Target, a DUF6968 family protein from the Burkholderia cepacia complex: MRKAPMNELRPISHNFSTLVASRNFEFFKDGVSSVILVEVGVPVQDVETIIDLDWRCPVRITDGKLIKVYCAIGVDSYQSLALAFRLVRNILEERAADRGGEIRFLESNSPENLYDC

Starting antibody Fv: VH: EVQLVQSGAEVKKPGESLKISCKGSGYSFELFYIGWVRQMPGKGLEWMGMINPLDSETYYSEKFKVQVTISADKSISTAYLQWSSLKASDTAMYYCARPIVDSPYALGYWGQGTLVTVSS VL: DIVMTQTPLSLSVTPGQPASISCRSSQSLLDSDGNNLLHWYLQKPGQSPQLLIYEASNRASGVPDRFSGSGSGTDFTLKISRVEAEDVGVYYCMQTIQGPFTFGQGTKVEIK

Co-folded model of the target and the binder:
Amino acid sequence: MRKAPMNELRPISHNFSTLVASRNFEFFKDGVSSVILVEVGVPVQDVETIIDLDWRCPVRITDGKLIKVYCAIGVDSYQSLALAFRLVRNILEERAADRGGEIRFLESNSPENLYDC
Amino acid sequence: EVQLVQSGAEVKKPGESLKISCKGSGYSFELFYIGWVRQMPGKGLEWMGMINPLDSETYYSEKFKVQVTISADKSISTAYLQWSSLKASDTAMYYCARPIVDSPYALGYWGQGTLVTVSS
Amino acid sequence: DIVMTQTPLSLSVTPGQPASISCRSSQSLLDSDGNNLLHWYLQKPGQSPQLLIYEASNRASGVPDRFSGSGSGTDFTLKISRVEAEDVGVYYCMQTIQGPFTFGQGTKVEIK
């Protein structure tokens, strides 16, 4: 196995994988709501490190016509998956703040009910 | 809201040690790299390195690899930049920065900077 | 290391007129997914840098639509359609295709 130099970074794939879980969130602002679909995929072990391969857990977010895939990186599949749910929370909260609205699920905006974490 | 708050300005003499800090709030600290950027007086921006706060894996620009140490303590959401023995040429503004969620290395959130002045 | 070369290094602009800044890289910034890993920052006098454009052409949150980015591979351009007084500062391009990440030298934009 060829080791990469410590100061060289490898690109991280943003390909989505097999679907594991999904949730429709609502974005609400000024009396108008829209749907943000979040899909979490099976963790994939393809992230190069100095010694071994780390895991990425893809998260696909569909917001209107815009679709983007994000990745949470972990040392094993368990960690990458757990971090993916935290990443969902960070993405949705940053978008809501940027747009001046709130995220809802089943009429709730509390983080515990929105993200089950 | 996402914030990065850095420790205050420092005036030091050559040979002294220094550790400056960058505290993140408003997000899950362990999910994003923290990068350090140097700006010498009147000069441009230089990327020094970055740290993954999850596991403290650290990446340095070769220029800075033996000059500084980058570290983090995720339990208090804080990254650090430190020197064991400052030189006058270390006089600069130092920024910490975090990427935006939409691009893993595009630095969208910046600390206010820490001015380090090293003079006899 | 990837060298980033900006032109011009300095630019004086009459308010309301357009401005254009070029950034060239010594290697391609195109990744395997087809994204150009080139970002633009503005540092206003006395302030921290702020992200304007990421991945060549995407405006960061809160950035006015008078700012646009274009280009691919090794050749990139930042355009300001109508320069305003608040746009004064130093503009930097930055590559993140490989470590170490590197900035251009900066382009100082002034109002004349």

The site includes a helical stretch of the target, Leu83 to Asp98, met mainly by VH. CDR-H3 also reaches the target's strand residues Lys68 and Tyr70, and both chains touch its loop residue Leu9. Numbering is sequential along each chain; antibody residues are marked VH or VL, and the rest belong to the target. All structures and binding effects here are computed, and only experiments could confirm them.

## Variant 1

Changing VH leucine 31 to valine is predicted to weaken binding. In CDR-H1, the leucine lies against Leu83, Arg86 and Leu87. The shorter valine may not reach them, but this variant yields no reliable bound structure to check.

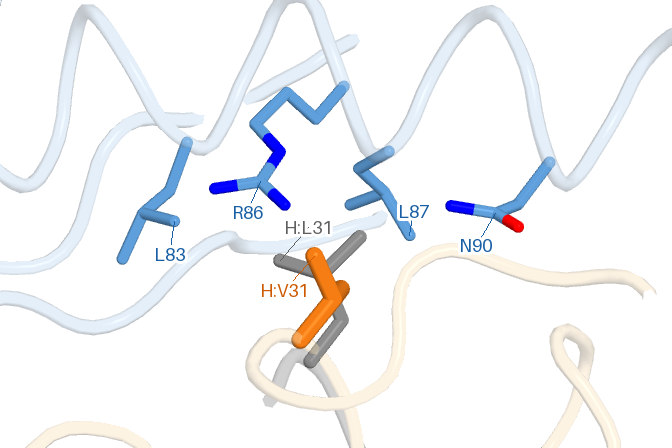
VH leucine 31 to valine near Leu83, Arg86 and Leu87, with the old side chain gray, the new one orange and target residues blue. Here and below, any dashes link polar atoms that lie close in one sampled model; the text counts only contacts that most of the models share.

## Variant 2

Mutating VL aspartate 33 to glutamate is predicted to strengthen binding. The CDR-L1 aspartate only grazes His14 and Asn15, whereas glutamate rests on Ser13 and hydrogen-bonds to it and to the His14 backbone. The extra methylene probably brings the carboxylate within reach. This becomes the running best.

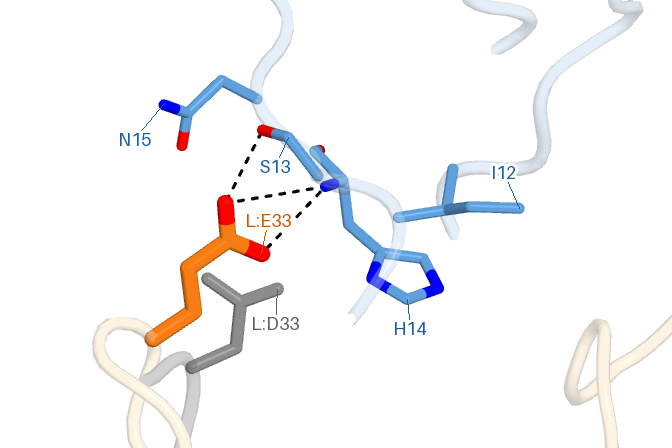
VL aspartate 33 to glutamate beside Ser13, His14 and Asn15.

## Variant 3

VH glutamate 57 to arginine leaves predicted binding about the same. This CDR-H2 position trades packing against Thr49 and Ile50, and a hydrogen bond to the Ile50 backbone, for a salt bridge with target Asp54. Gain and loss may cancel, and glutamate stays.

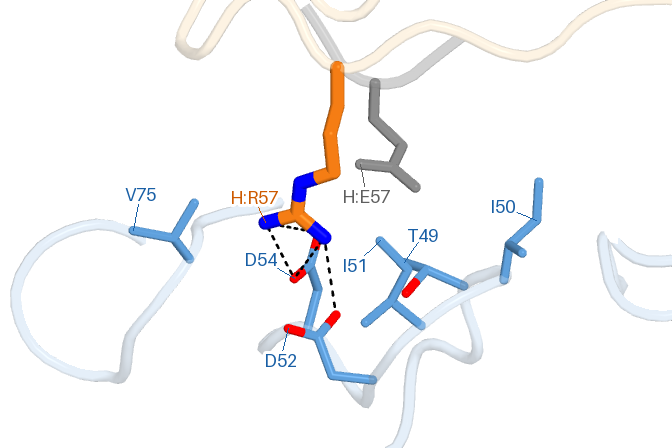
VH glutamate 57 to arginine near target Thr49, Ile50 and Asp54.

## Variant 4

Together, VH tyrosine 59 to leucine and VL serine 61 to lysine are predicted to weaken binding. Leucine keeps the tyrosine's contact with Leu9 and adds Met6, while the CDR-L2 lysine replaces a hydrogen bond to Asp98 with a salt bridge. These reasonable-looking contacts do not explain the decline, and neither mutation can be singled out.

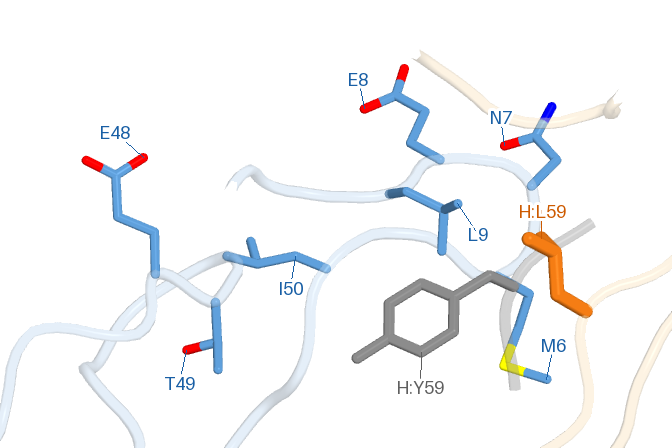
VH tyrosine 59 to leucine near Met6 and Leu9.

## Variant 5

VL glycine 99 to valine, in CDR-L3, is predicted to strengthen binding. Glycine's backbone hydrogen bond with Leu9 gives way to side-chain packing against Glu8 and Leu9. The antibody also shifts, gaining hydrogen bonds from VH Ser28 to Asn90 and VH Asp102 to Tyr70, so the benefit may be partly indirect. The valine joins VL Glu33 in the running best.

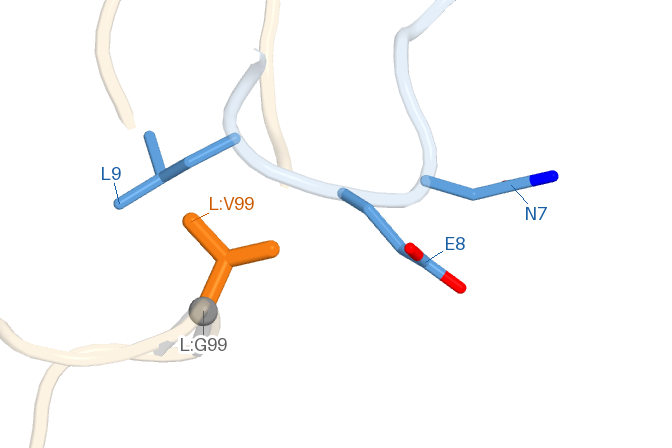
VL glycine 99 to valine near Glu8 and Leu9, with the old binder overlaid on the new pose.

## Variant 6

Combining VL glutamate 33 to histidine with VL valine 99 to leucine is predicted to weaken binding. The new histidine still touches target His14 but loses the hydrogen bond, and leucine contacts Asn7 in place of Glu8 while keeping Leu9. The lost bond, the added bulk or both could be responsible.

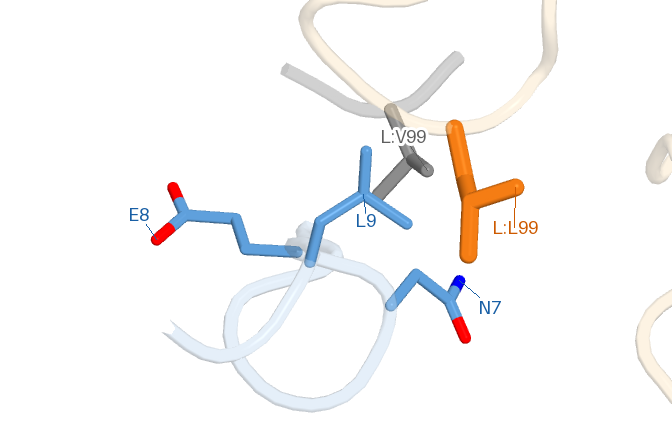
VL valine 99 to leucine beside Asn7, Glu8 and Leu9.

## Variant 7

With VH phenylalanine 32 to aspartate, predicted binding weakens sharply. The CDR-H1 ring sits against Asn90, which aspartate hardly reaches, and VH Ser28 also loses a hydrogen bond to that residue. A small charged group seems a poor replacement for the ring's broad packing surface.

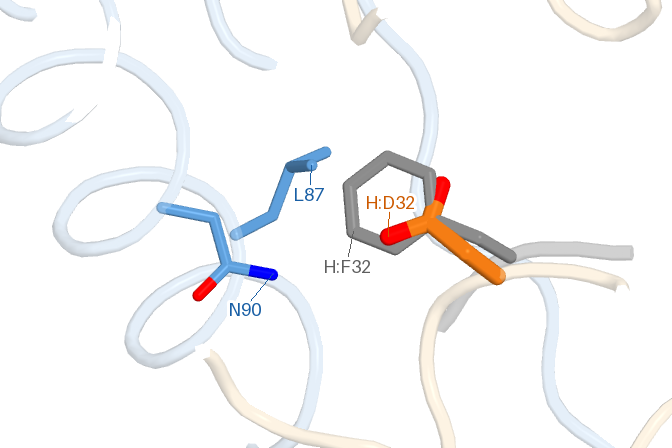
VH phenylalanine 32 to aspartate near Leu87 and Asn90.

## Variant 8

VH glutamate 57 to aspartate, paired with VH tyrosine 59 to histidine, is predicted to weaken binding. In the running best, the glutamate touches Met6 and the tyrosine covers Met6, Glu8 and Leu9. Aspartate makes no lasting contact and histidine only brushes Leu9, suggesting a looser hold on the target loop.

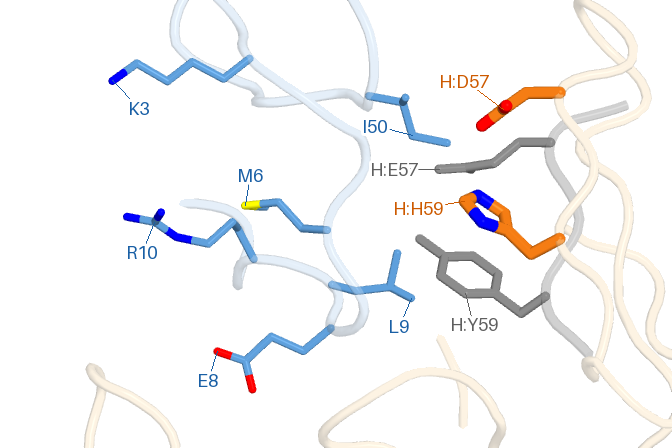
VH glutamate 57 to aspartate and tyrosine 59 to histidine near Met6, Glu8 and Leu9.

## Variant 9

Changing VH serine 56 to aspartate makes little difference to predicted binding. The serine only skims Lys3, and aspartate forms no stable contact despite its complementary charge. The position appears peripheral, and serine is retained.

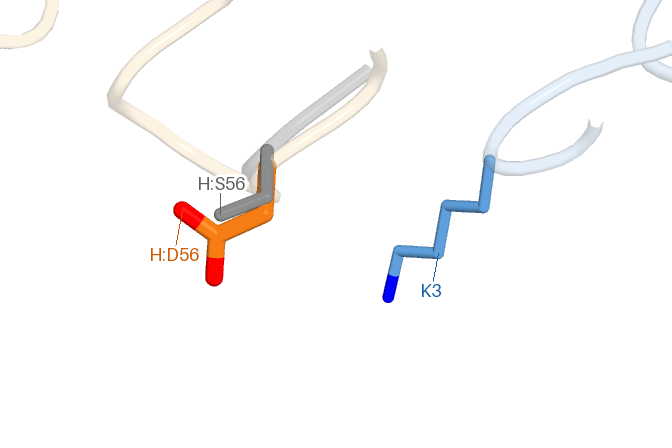
VH serine 56 to aspartate near Lys3.

## Variant 10

On its own, VH tyrosine 59 to serine is predicted to weaken binding. The contacts with Met6, Glu8 and Leu9 disappear. Since serine keeps a hydroxyl, the tyrosine's value probably lies in the reach and surface of its ring.

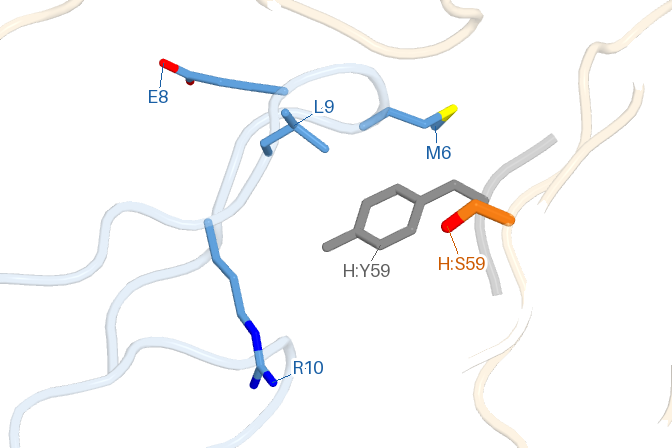
VH tyrosine 59 to serine beside Met6, Glu8 and Leu9.

## Variant 11

VH leucine 31 to tyrosine is predicted to weaken binding greatly. As with valine, no dependable bound structure emerges. Both a smaller and a larger side chain fare worse, which suggests that the surface formed by Leu83, Arg86 and Leu87 closely suits leucine's shape.

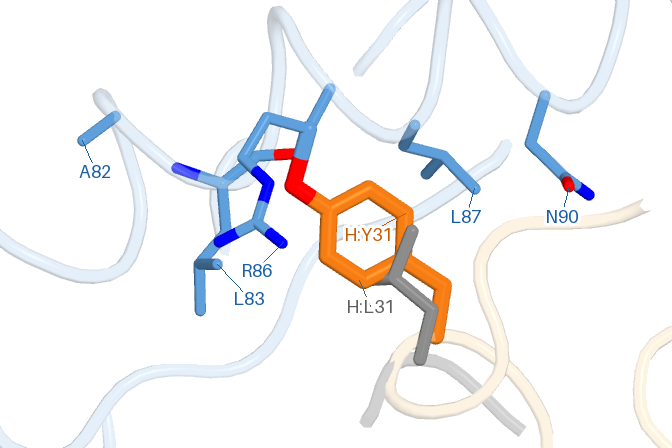
VH leucine 31 to tyrosine near Leu83, Arg86 and Leu87.

## Variant 12

Mutating VL valine 99 to tyrosine gives much weaker predicted binding. The ring contacts Met6 and Leu9 instead of Glu8 and Leu9, and the antibody moves. VH Tyr59 and VH Tyr105 lose Leu9, while VH Glu57 approaches the like charge of target Asp54. The ring may be too large to fit without displacing its neighbors.

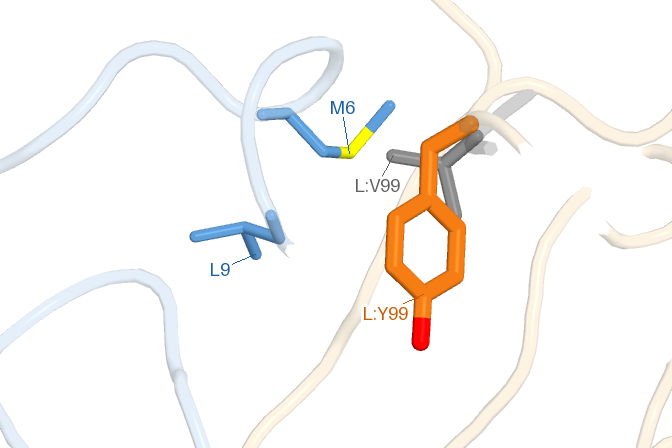
VL valine 99 to tyrosine near Met6 and Leu9, with the old binder overlaid on the new pose.

## Variant 13

VH glutamate 30 to alanine plus VH leucine 54 to aspartate is predicted to weaken binding severely. Alanine gives up a salt bridge with Arg86, and aspartate keeps little of the leucine's packing against Gln79 and Leu83. Either loss could matter, and their shares cannot be separated.

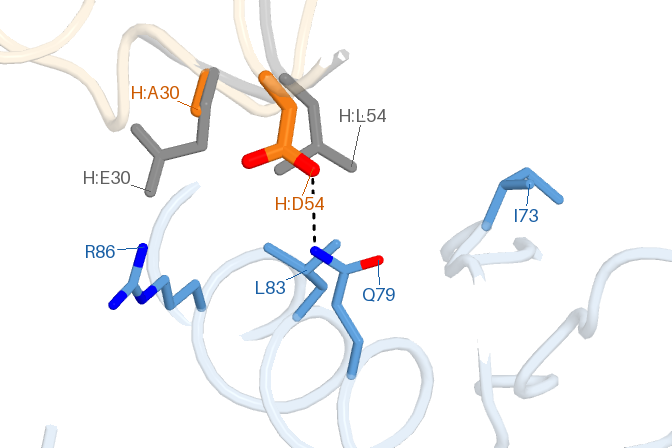
VH glutamate 30 to alanine and leucine 54 to aspartate near Gln79, Leu83 and Arg86.

## Variant 14

With VH tyrosine 109 to phenylalanine and VL phenylalanine 101 to tryptophan, predicted binding is far weaker. The CDR-H3 ring still touches Glu94 but lacks the hydroxyl that hydrogen-bonds to it. Tryptophan keeps the CDR-L3 contact with Leu9. The missing bond is a plausible cause, though the bulkier tryptophan may also contribute.

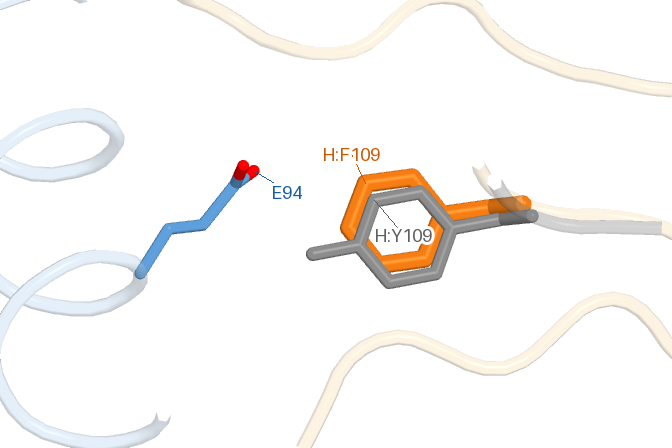
VH tyrosine 109 to phenylalanine beside Glu94.

## Variant 15

VH aspartate 55 to asparagine is predicted to leave binding essentially unchanged. It removes a negative charge near target Asp54, but asparagine finds no stable partner. Any repulsion there seems to cost little, and the aspartate remains.

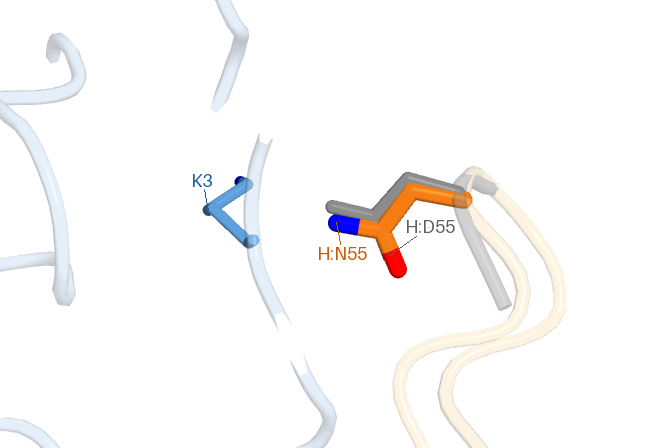
VH aspartate 55 to asparagine near Lys3.

## Variant 16

Switching VH glutamate 57 to lysine is predicted to weaken binding. Most of the contact with Met6 is lost, which may be the reason. Positive charge alone is a doubtful explanation, since arginine makes little difference here, albeit in the earlier pose.

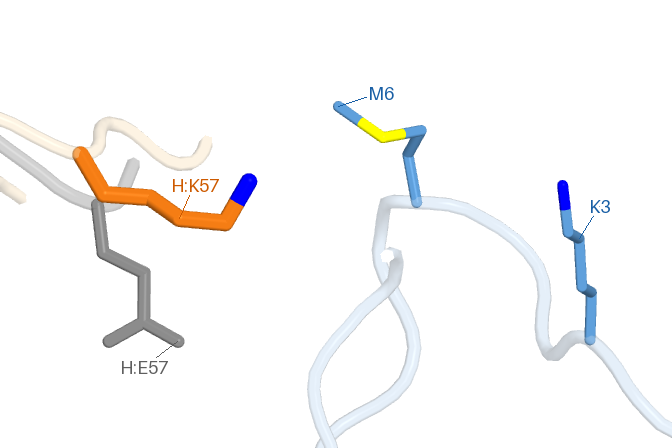
VH glutamate 57 to lysine near Lys3 and Met6.

## Variant 17

Jointly, VH serine 28 to aspartate and VH threonine 58 to lysine are predicted to strengthen binding. Aspartate keeps the backbone hydrogen bond to Asn90 and exchanges the serine's side-chain bond for a salt bridge with Arg86. Lysine loses the threonine's backbone hydrogen bond with Met6 and scarcely meets it. The salt bridge may help, but neither mutation is tested alone. Both are kept.

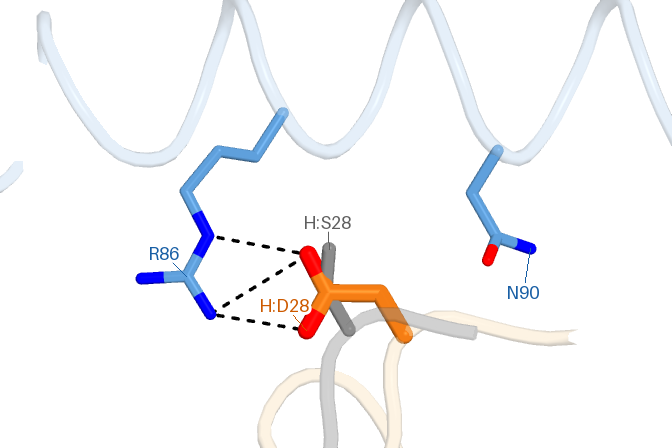
VH serine 28 to aspartate beside Arg86 and Asn90.

## What the predictions favor

Variant 17 is the best overall, with far stronger predicted binding than the start and a confidently modelled interface. It carries VH Asp28, VH Lys58, VL Glu33 and VL Val99.

Final sequence: VH: EVQLVQSGAEVKKPGESLKISCKGSGYDFELFYIGWVRQMPGKGLEWMGMINPLDSEKYYSEKFKVQVTISADKSISTAYLQWSSLKASDTAMYYCARPIVDSPYALGYWGQGTLVTVSS VL: DIVMTQTPLSLSVTPGQPASISCRSSQSLLDSEGNNLLHWYLQKPGQSPQLLIYEASNRASGVPDRFSGSGSGTDFTLKISRVEAEDVGVYYCMQTIQVPFTFGQGTKVEIK

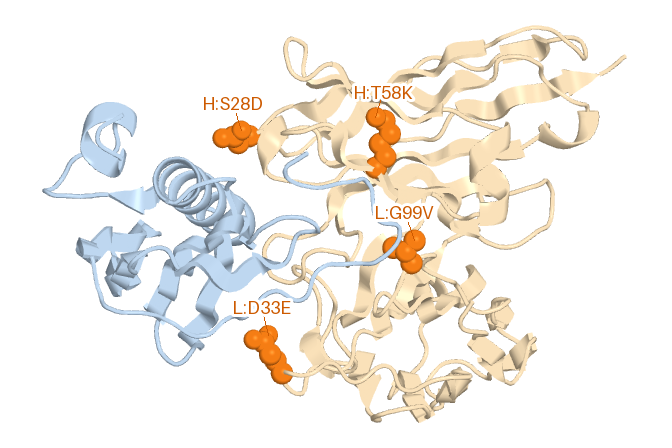
The final complex, with the target pale blue, the binder pale orange and side chains that differ from the start as orange spheres.

Along the target's helical surface, the predictions favor close packing with acidic side chains alongside: VH Leu31 against Arg86 and Leu87, VH Phe32 against Asn90, and VH Asp28 and VH Glu30 paired with Arg86. Glu94 takes a salt bridge from VH Arg98 and a hydrogen bond from VH Tyr109. Of these, only VH 31 and 32 are tested singly.

On the target's N-terminal loop, they favor tyrosine at VH 59 and a compact valine at VL 99 around Leu9, and a glutamate at VL 33 long enough to hydrogen-bond to His14.

They argue against resizing VH Leu31, replacing the rings at VH 32 or 59 with small polar groups, and placing a large aromatic at VL 99. Charge changes at VH 55 to 57 bring no predicted gain.